Student: The target is an IclR helix-turn-helix domain-containing protein from Erythrobacter sanguineus.

Target sequence: MRFRPLSYTFRTITRQRSGHHWESMMQRTKVKSASRTLEVLELFMEERRPLRLNEIYKALGYPQSSATNLLKSMLVMGYLNYNRANMTYLPTMRVSALGNWLPQAIYREGGLISLVCPPSAPMAQI

Starting minibinder: SDDDDVDEEFERVLGKLLRFIRRLQREIEEAKRRGESPSVIRFLISILQIAISLFIEAIRDYLS

A model of the two together, with the target as the first chain:
């Protein structure tokens, strides 16, 4: 994987963090949340339609409370919109602040560009 | 230790997320070639934007 230099950097940086139990628990929570957010995004890519809460937790095998909390977090982040009339969730980017710079920053930053570039452009060493 | 396990899991999640982003980019281009409706293309692009945002926020939050 072309992220070996990035993963080495992560290990070096995180090694300097204190061994506080609270900080380790926070990092574990963030990783788990990111992983589950990705699984939800994959489901929406496959289904290509608004989904109800029960469709999401049943498809992914989550407890209902875990799915509810995750979807609320995604709503707060602006990743989802909720339609009260039919009780469905739909992916949307309400992020004008992120959208203003995000595609260009990713495309023009050397490391990030190679992370999101199509496989046919492997010139960046990362 | 717990810190080493968290780092390895984080790298694994980033790898999955990057592969998803690349797969979704290919799916969007394929959908365009198939002549899928603009609403389908916009739906997939919304998911791509979220995935990229998640990738960047995960790196920033983890390193902070």
């Amino acid at each position: 994987m072309r992220f070996r230099p990035l993963s080495y950097t992560f290990r070096t940086i995180t090694r300097q963090r204190s061994g506080h139990h609270w900080e380790s628990m926070m990092q574990r929570t963030k990783v788990k949340s990111a992983s589950r957010t990705l699984e939800v995004l994959e489901l929406f890519m496959e289904e290509r339609r608004p989904l109800r809460l029960n469709e999401i937790y049943k498809a992914l095998g989550y407890p209902q409370s875990s799915a509810t909390n995750l979807l609320k977090s995604m709503l707060v982040m602006g990743y989802l919109n909720y339609n009260r009339a039919n009780m469905t969730y739909l992916p949307t980017m309400r992020v004008s602040a992120l959208g203003n710079w995000l595609p260009q920053a990713i495309y023009r930053e050397g490391g990030l560009i190679s992370l999101v570039c199509p496989p046919s452009a492997p010139m960046a060493q990362i | 230790s717990d810190d080493d396990d968290v780092d390895e899991e984080f790298e694994r999640v980033l790898g999955k997320l990057l592969r998803f982003i690349r797969r979704l980019q290919r799916e969007i281009e394929e959908a365009k070639r198939r002549g899928e409706s603009p609403s389908v293309i916009r739906f997939l692009i919304s998911i791509l934007q979220i995935a990229i945002s998640l990738f960047i926020e995960a790196i920033r939050d983890y390193l902070s």

Tutor: Every structure and outcome discussed here is a computational prediction rather than a measurement.

Student: What happens with L24→R, in the binder's first helix?

Tutor: The modelled interface deteriorates sharply. L24 rests against the target's M45, a natural pairing of nonpolar side chains. With arginine, the binder cannot be placed reliably, so its new contacts are unknown. A charged group is probably hard to accommodate in this greasy spot.

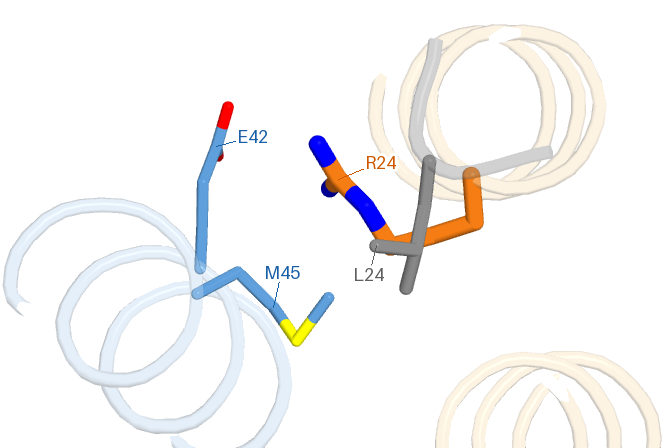
L24→R near the target's E42 and M45, with the old side chain gray, the new one orange and target residues blue. In every panel, a dashed line is a polar contact in that particular model; the discussion ignores those that don't recur across predictions.

Student: And E9→D, earlier in that helix?

Tutor: It is predicted to be harmless, though no gain. E9 lies against the target's V31, whereas the shorter aspartate finds no lasting partner. The binder shifts, losing a salt bridge from its E11 to the target's R11 and gaining one from its D61 to the target's K30. Those changes may offset each other, and the starting design remains the running best.

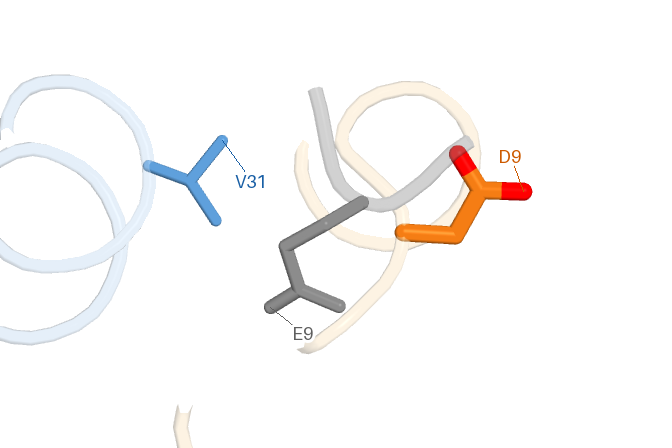
E9→D beside the target's V31.

Student: What about E8→L, next door?

Tutor: The modelled interaction is about as strong as before. E8 forms a salt bridge with the target's R11, which leucine only grazes. That charge pair seems dispensable, perhaps because water competes well for it. The swap is not kept.

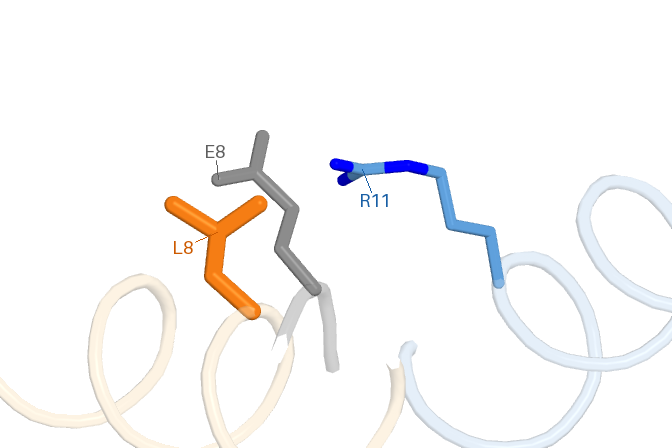
E8→L beside the target's R11.

Student: How does the design with F20→R fare?

Tutor: This swap is predicted to destabilize the complex severely. From the first helix, F20 spreads its ring over the target's L38, L41, E42 and M45. Arginine might seem a partner for E42, but no dependable binding arrangement emerges. The likely lesson is that this mostly nonpolar patch needs hydrophobic cover more than an opposite charge.

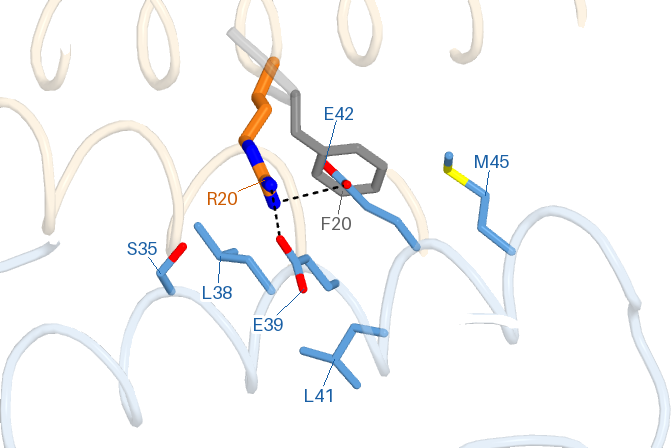
F20→R with the target's S35, L38, E39, L41, E42 and M45.

Student: In the second helix, what does S46→F do?

Tutor: It is expected to hurt badly. The small serine just brushes the target's P91, T92 and M93. With phenylalanine, the binder's placement becomes uncertain. There may simply be too little room for a ring against this stretch of the target.

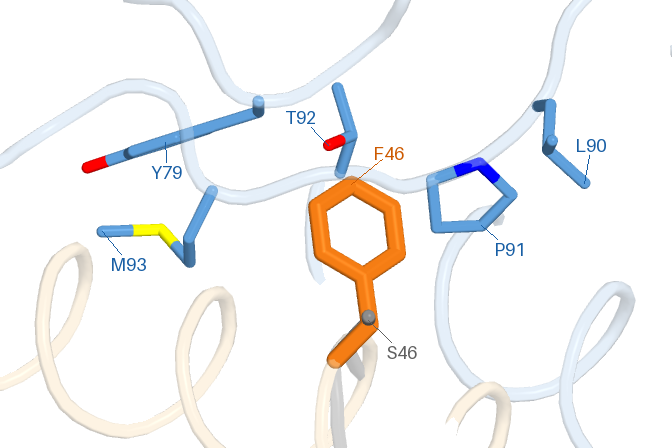
S46→F laid onto the earlier design's pose, with the target's Y79, L90, P91, T92 and M93.

Student: And E27→D, in the first helix?

Tutor: The modelled interaction gets weaker. E27 touches the target's M45 and forms a salt bridge with its R48. Aspartate keeps the methionine contact but loses the bridge. Since the charge is unchanged, the extra reach of glutamate is probably what matters.

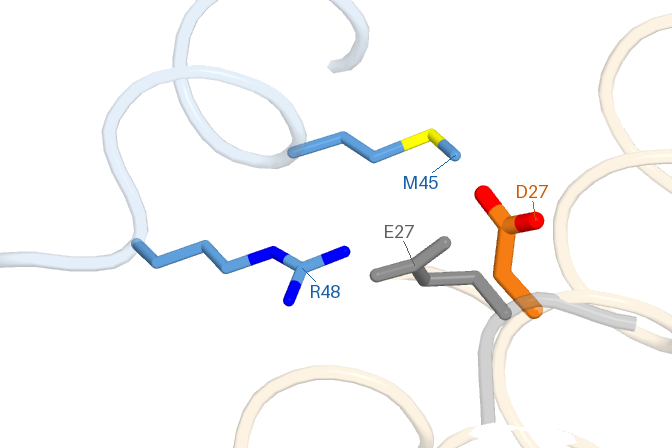
E27→D near the target's M45 and R48.

Student: What comes of L44→N, in the second helix?

Tutor: It is predicted to be very harmful. L44 leans on the target's R48, whose long hydrocarbon stem can support nonpolar packing. The asparagine design gives no trustworthy pose to inspect. A smaller, polar side chain may lose that packing, and asparagine also favors helices less than leucine does.

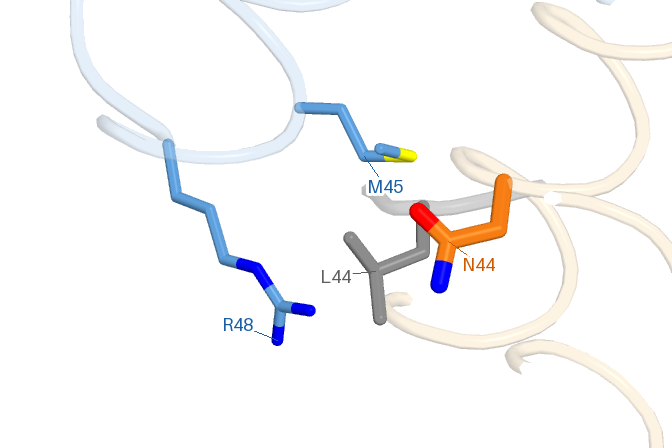
L44→N near the target's M45 and R48.

Student: Further along that helix, what about I50→P?

Tutor: The modelled interface improves, and this design becomes the running best. I50 contacts the target's L41, Y79, P91 and M93; proline keeps L41 and Y79 and trades the others for T92. Elsewhere, the binder's E36 gains a salt bridge with the target's R48, and its L54 reaches the target's L38, though some other contacts disappear. Proline usually strains a helix, so the result is surprising. A small adjustment in helix shape might seat the binder better, but that is an inference.

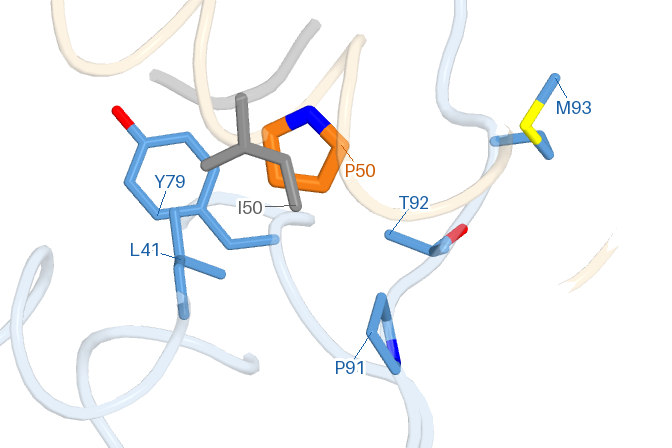
I50→P among the target's L41, Y79, P91, T92 and M93.

Student: With P50 carried forward, how does S46→W do?

Tutor: The modelled interaction gets much weaker. S46 now sits against the target's M93, while tryptophan meets its L90 instead. The binder moves, separating its S53 from the target's Y79 and breaking the salt bridge between its D61 and the target's K30. Together with the phenylalanine result, this suggests that position 46 cannot take a bulky ring.

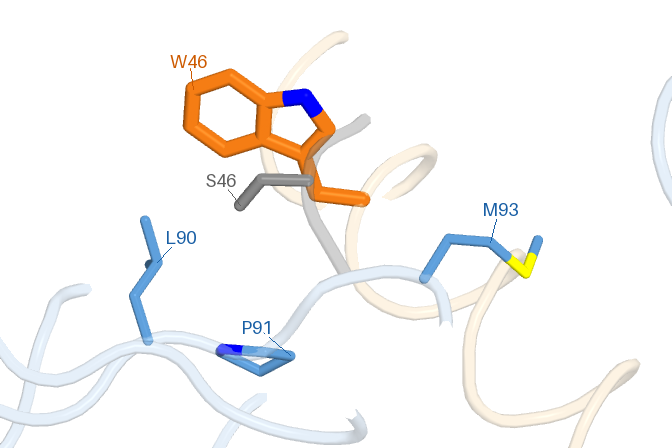
S46→W near the target's L90, P91 and M93.

Student: What does D4→Q do, near the binder's amino terminus?

Tutor: It is expected neither to help nor to hurt, and is not kept. Aspartate only skims the target's R11, and glutamine has no consistent contact. This position seems to contribute little with either side chain.

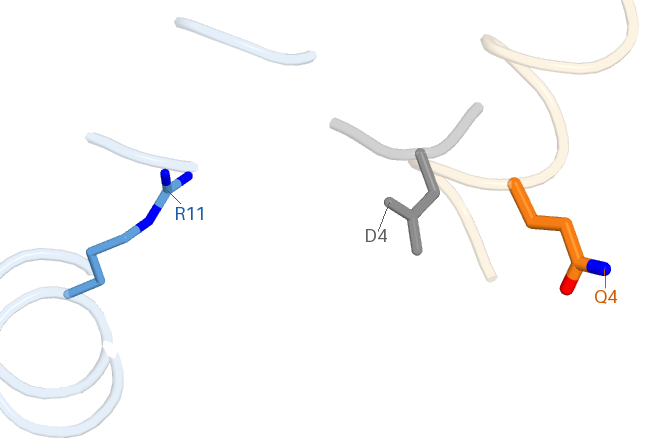
D4→Q near the target's R11.

Student: And L24→I?

Tutor: The modelled interface comes out about even, so leucine stays. Both side chains meet the target's M45, although the binder shifts and its E36 loses the bridge to the target's R48. Set beside the arginine design, this suggests that nonpolar character matters more here than exact branching.

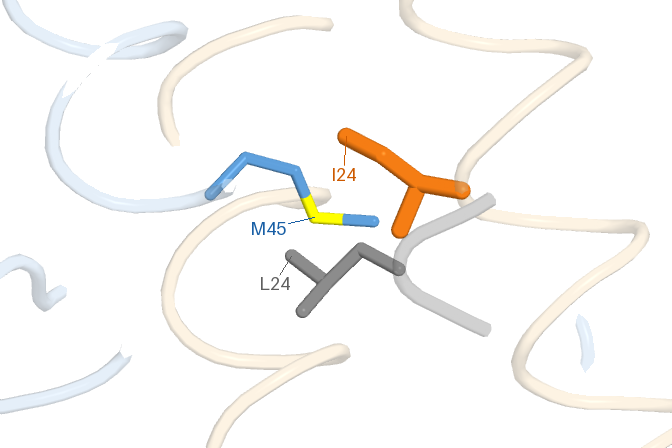
L24→I beside the target's M45.

Student: What about L18→D, also in the first helix?

Tutor: That is predicted to destabilize the complex. In the running best, L18 has no persistent target contact, and aspartate merely grazes the target's L112. The binder's F10 and S64 also lose contacts with the target's Q27. Direct contacts explain little, but a charge near nonpolar residues, or a less stable helix, could be responsible.

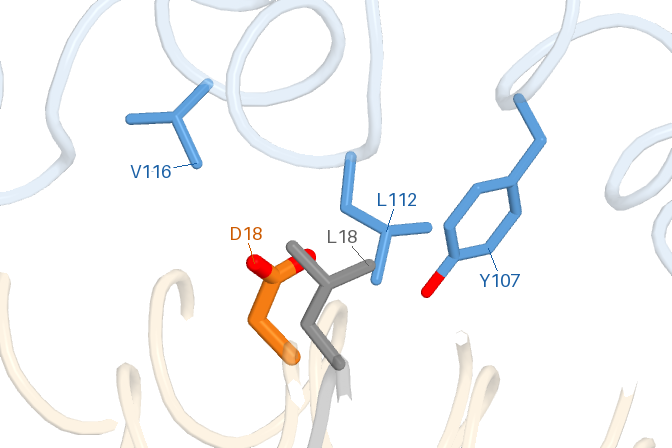
L18→D with the target's Y107, L112 and V116.

Student: Back in the second helix, how does I56→Q fare?

Tutor: It is predicted to be helpful, and joins P50 in the running best. I56 presses against the target's L98 and L102, whereas glutamine only lightly meets its W101 and L102. Meanwhile, the binder's E57 gains a hydrogen bond to the target's Y79, and its S64 loses one to the target's Q27. Glutamine's own contacts do not explain the gain; it may let the neighboring residues settle differently.

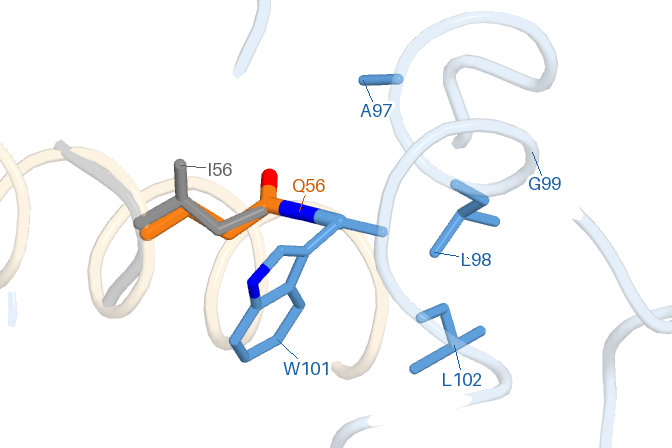
I56→Q near the target's A97, L98, G99, W101 and L102.

Student: And S53→A, a helical turn away?

Tutor: The modelled interaction gets stronger, so this swap is carried forward too. Serine touches the target's Y79, and alanine adds V95. As the binder shifts, its Q49 hydrogen-bonds to the backbone of the target's M93, and its P50 and Q56 reach the target's V95 and L98, respectively. The binder's E57 gives up its bond to Y79. Alanine is small, nonpolar and comfortable in a helix, which plausibly suits close packing against tyrosine and valine.

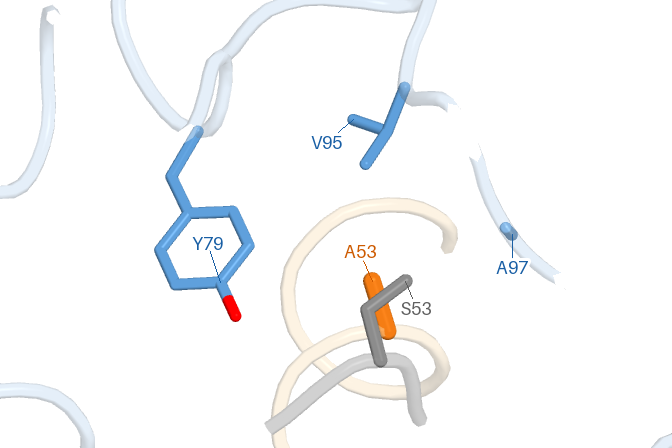
S53→A with the target's Y79, V95 and A97.

Student: What happens with R22→A, in the first helix?

Tutor: It is expected to hurt. Neither side chain has a stable contact with the target, yet the second helix is affected: the binder's S46 and P50 lose the target's P91 and V95, respectively, and Q49 loses its hydrogen bond. R22 might support the binder's own shape, but the contacts do not establish a cause.

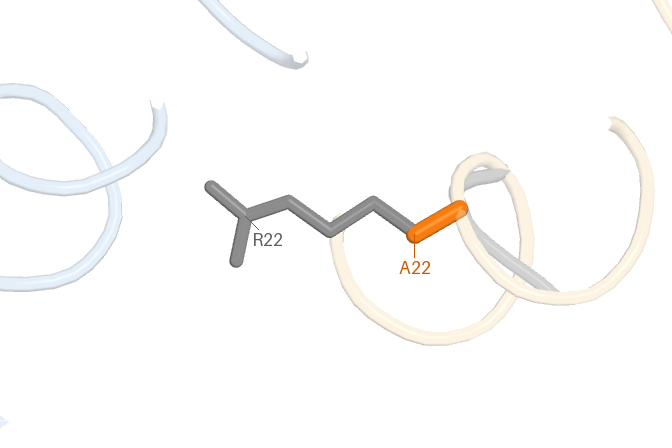
R22→A with the old binder laid onto the new pose and no target residue close enough to draw.

Student: And D3→I, near the start of that helix?

Tutor: The modelled interface deteriorates. Aspartate brushes the target's S24, and isoleucine makes only glancing contacts there and with its R17 through H20. The binder shifts, its P50 and A53 leave the target's V95, and its Q49 again loses the hydrogen bond. Contacts gained elsewhere apparently fail to make up for those losses.

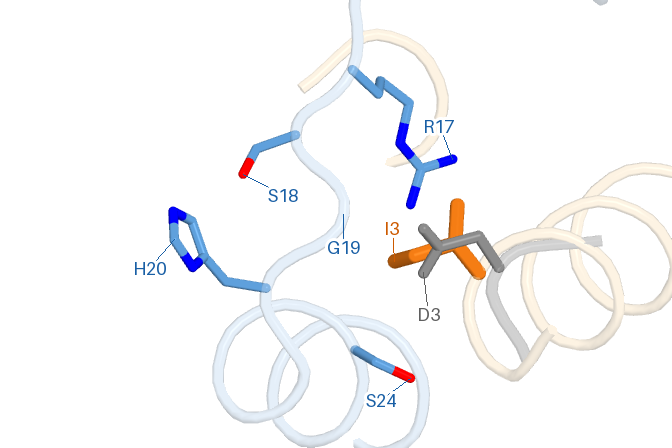
D3→I with the old binder laid onto the new pose, near the target's R17, S18, G19, H20 and S24.

Student: Which design comes out best overall?

Tutor: The one with I50→P + S53→A + I56→Q. Its modelled interface is greatly improved over the start and is predicted with confidence.

Final sequence: SDDDDVDEEFERVLGKLLRFIRRLQREIEEAKRRGESPSVIRFLISILQPAIALFQEAIRDYLS

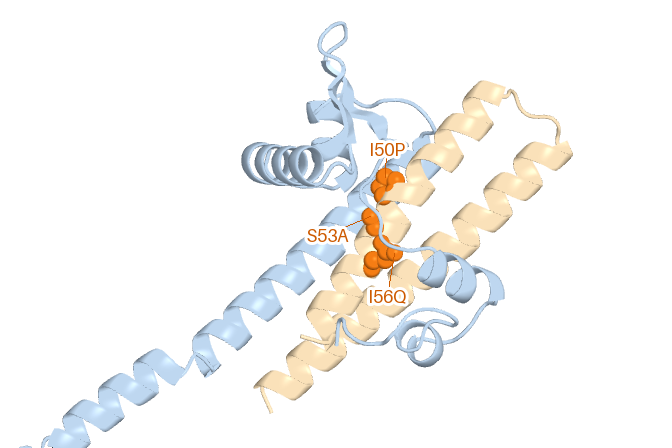
The whole final complex, with the target pale blue, the binder pale orange and the side chains of I50→P + S53→A + I56→Q as orange spheres.

Student: So what does this target want from a binder?

Tutor: The predictions favor nonpolar cover over the target's L38, L41, F44 and M45, supplied by the binder's F20, L24, F43 and I47, although the last two are judged from contacts alone. Position 24 accepts leucine or isoleucine. Around the target's R48, they favor leucine at binder position 44 and the reach of glutamate at 27.

Facing the target's Y79 and its stretch from P91 to V95, compact binder residues do best: serine at 46, proline at 50 and alanine at 53. On either side, the binder's Q49 and Q56 hydrogen-bond to the target's backbone at M93 and L98 in the final model.

The predictions argue against arginine at binder positions 20 or 24, asparagine at 44 and large rings at 46. They also favor keeping D3, L18 and R22, since even a position with little direct contact can alter how the binder sits.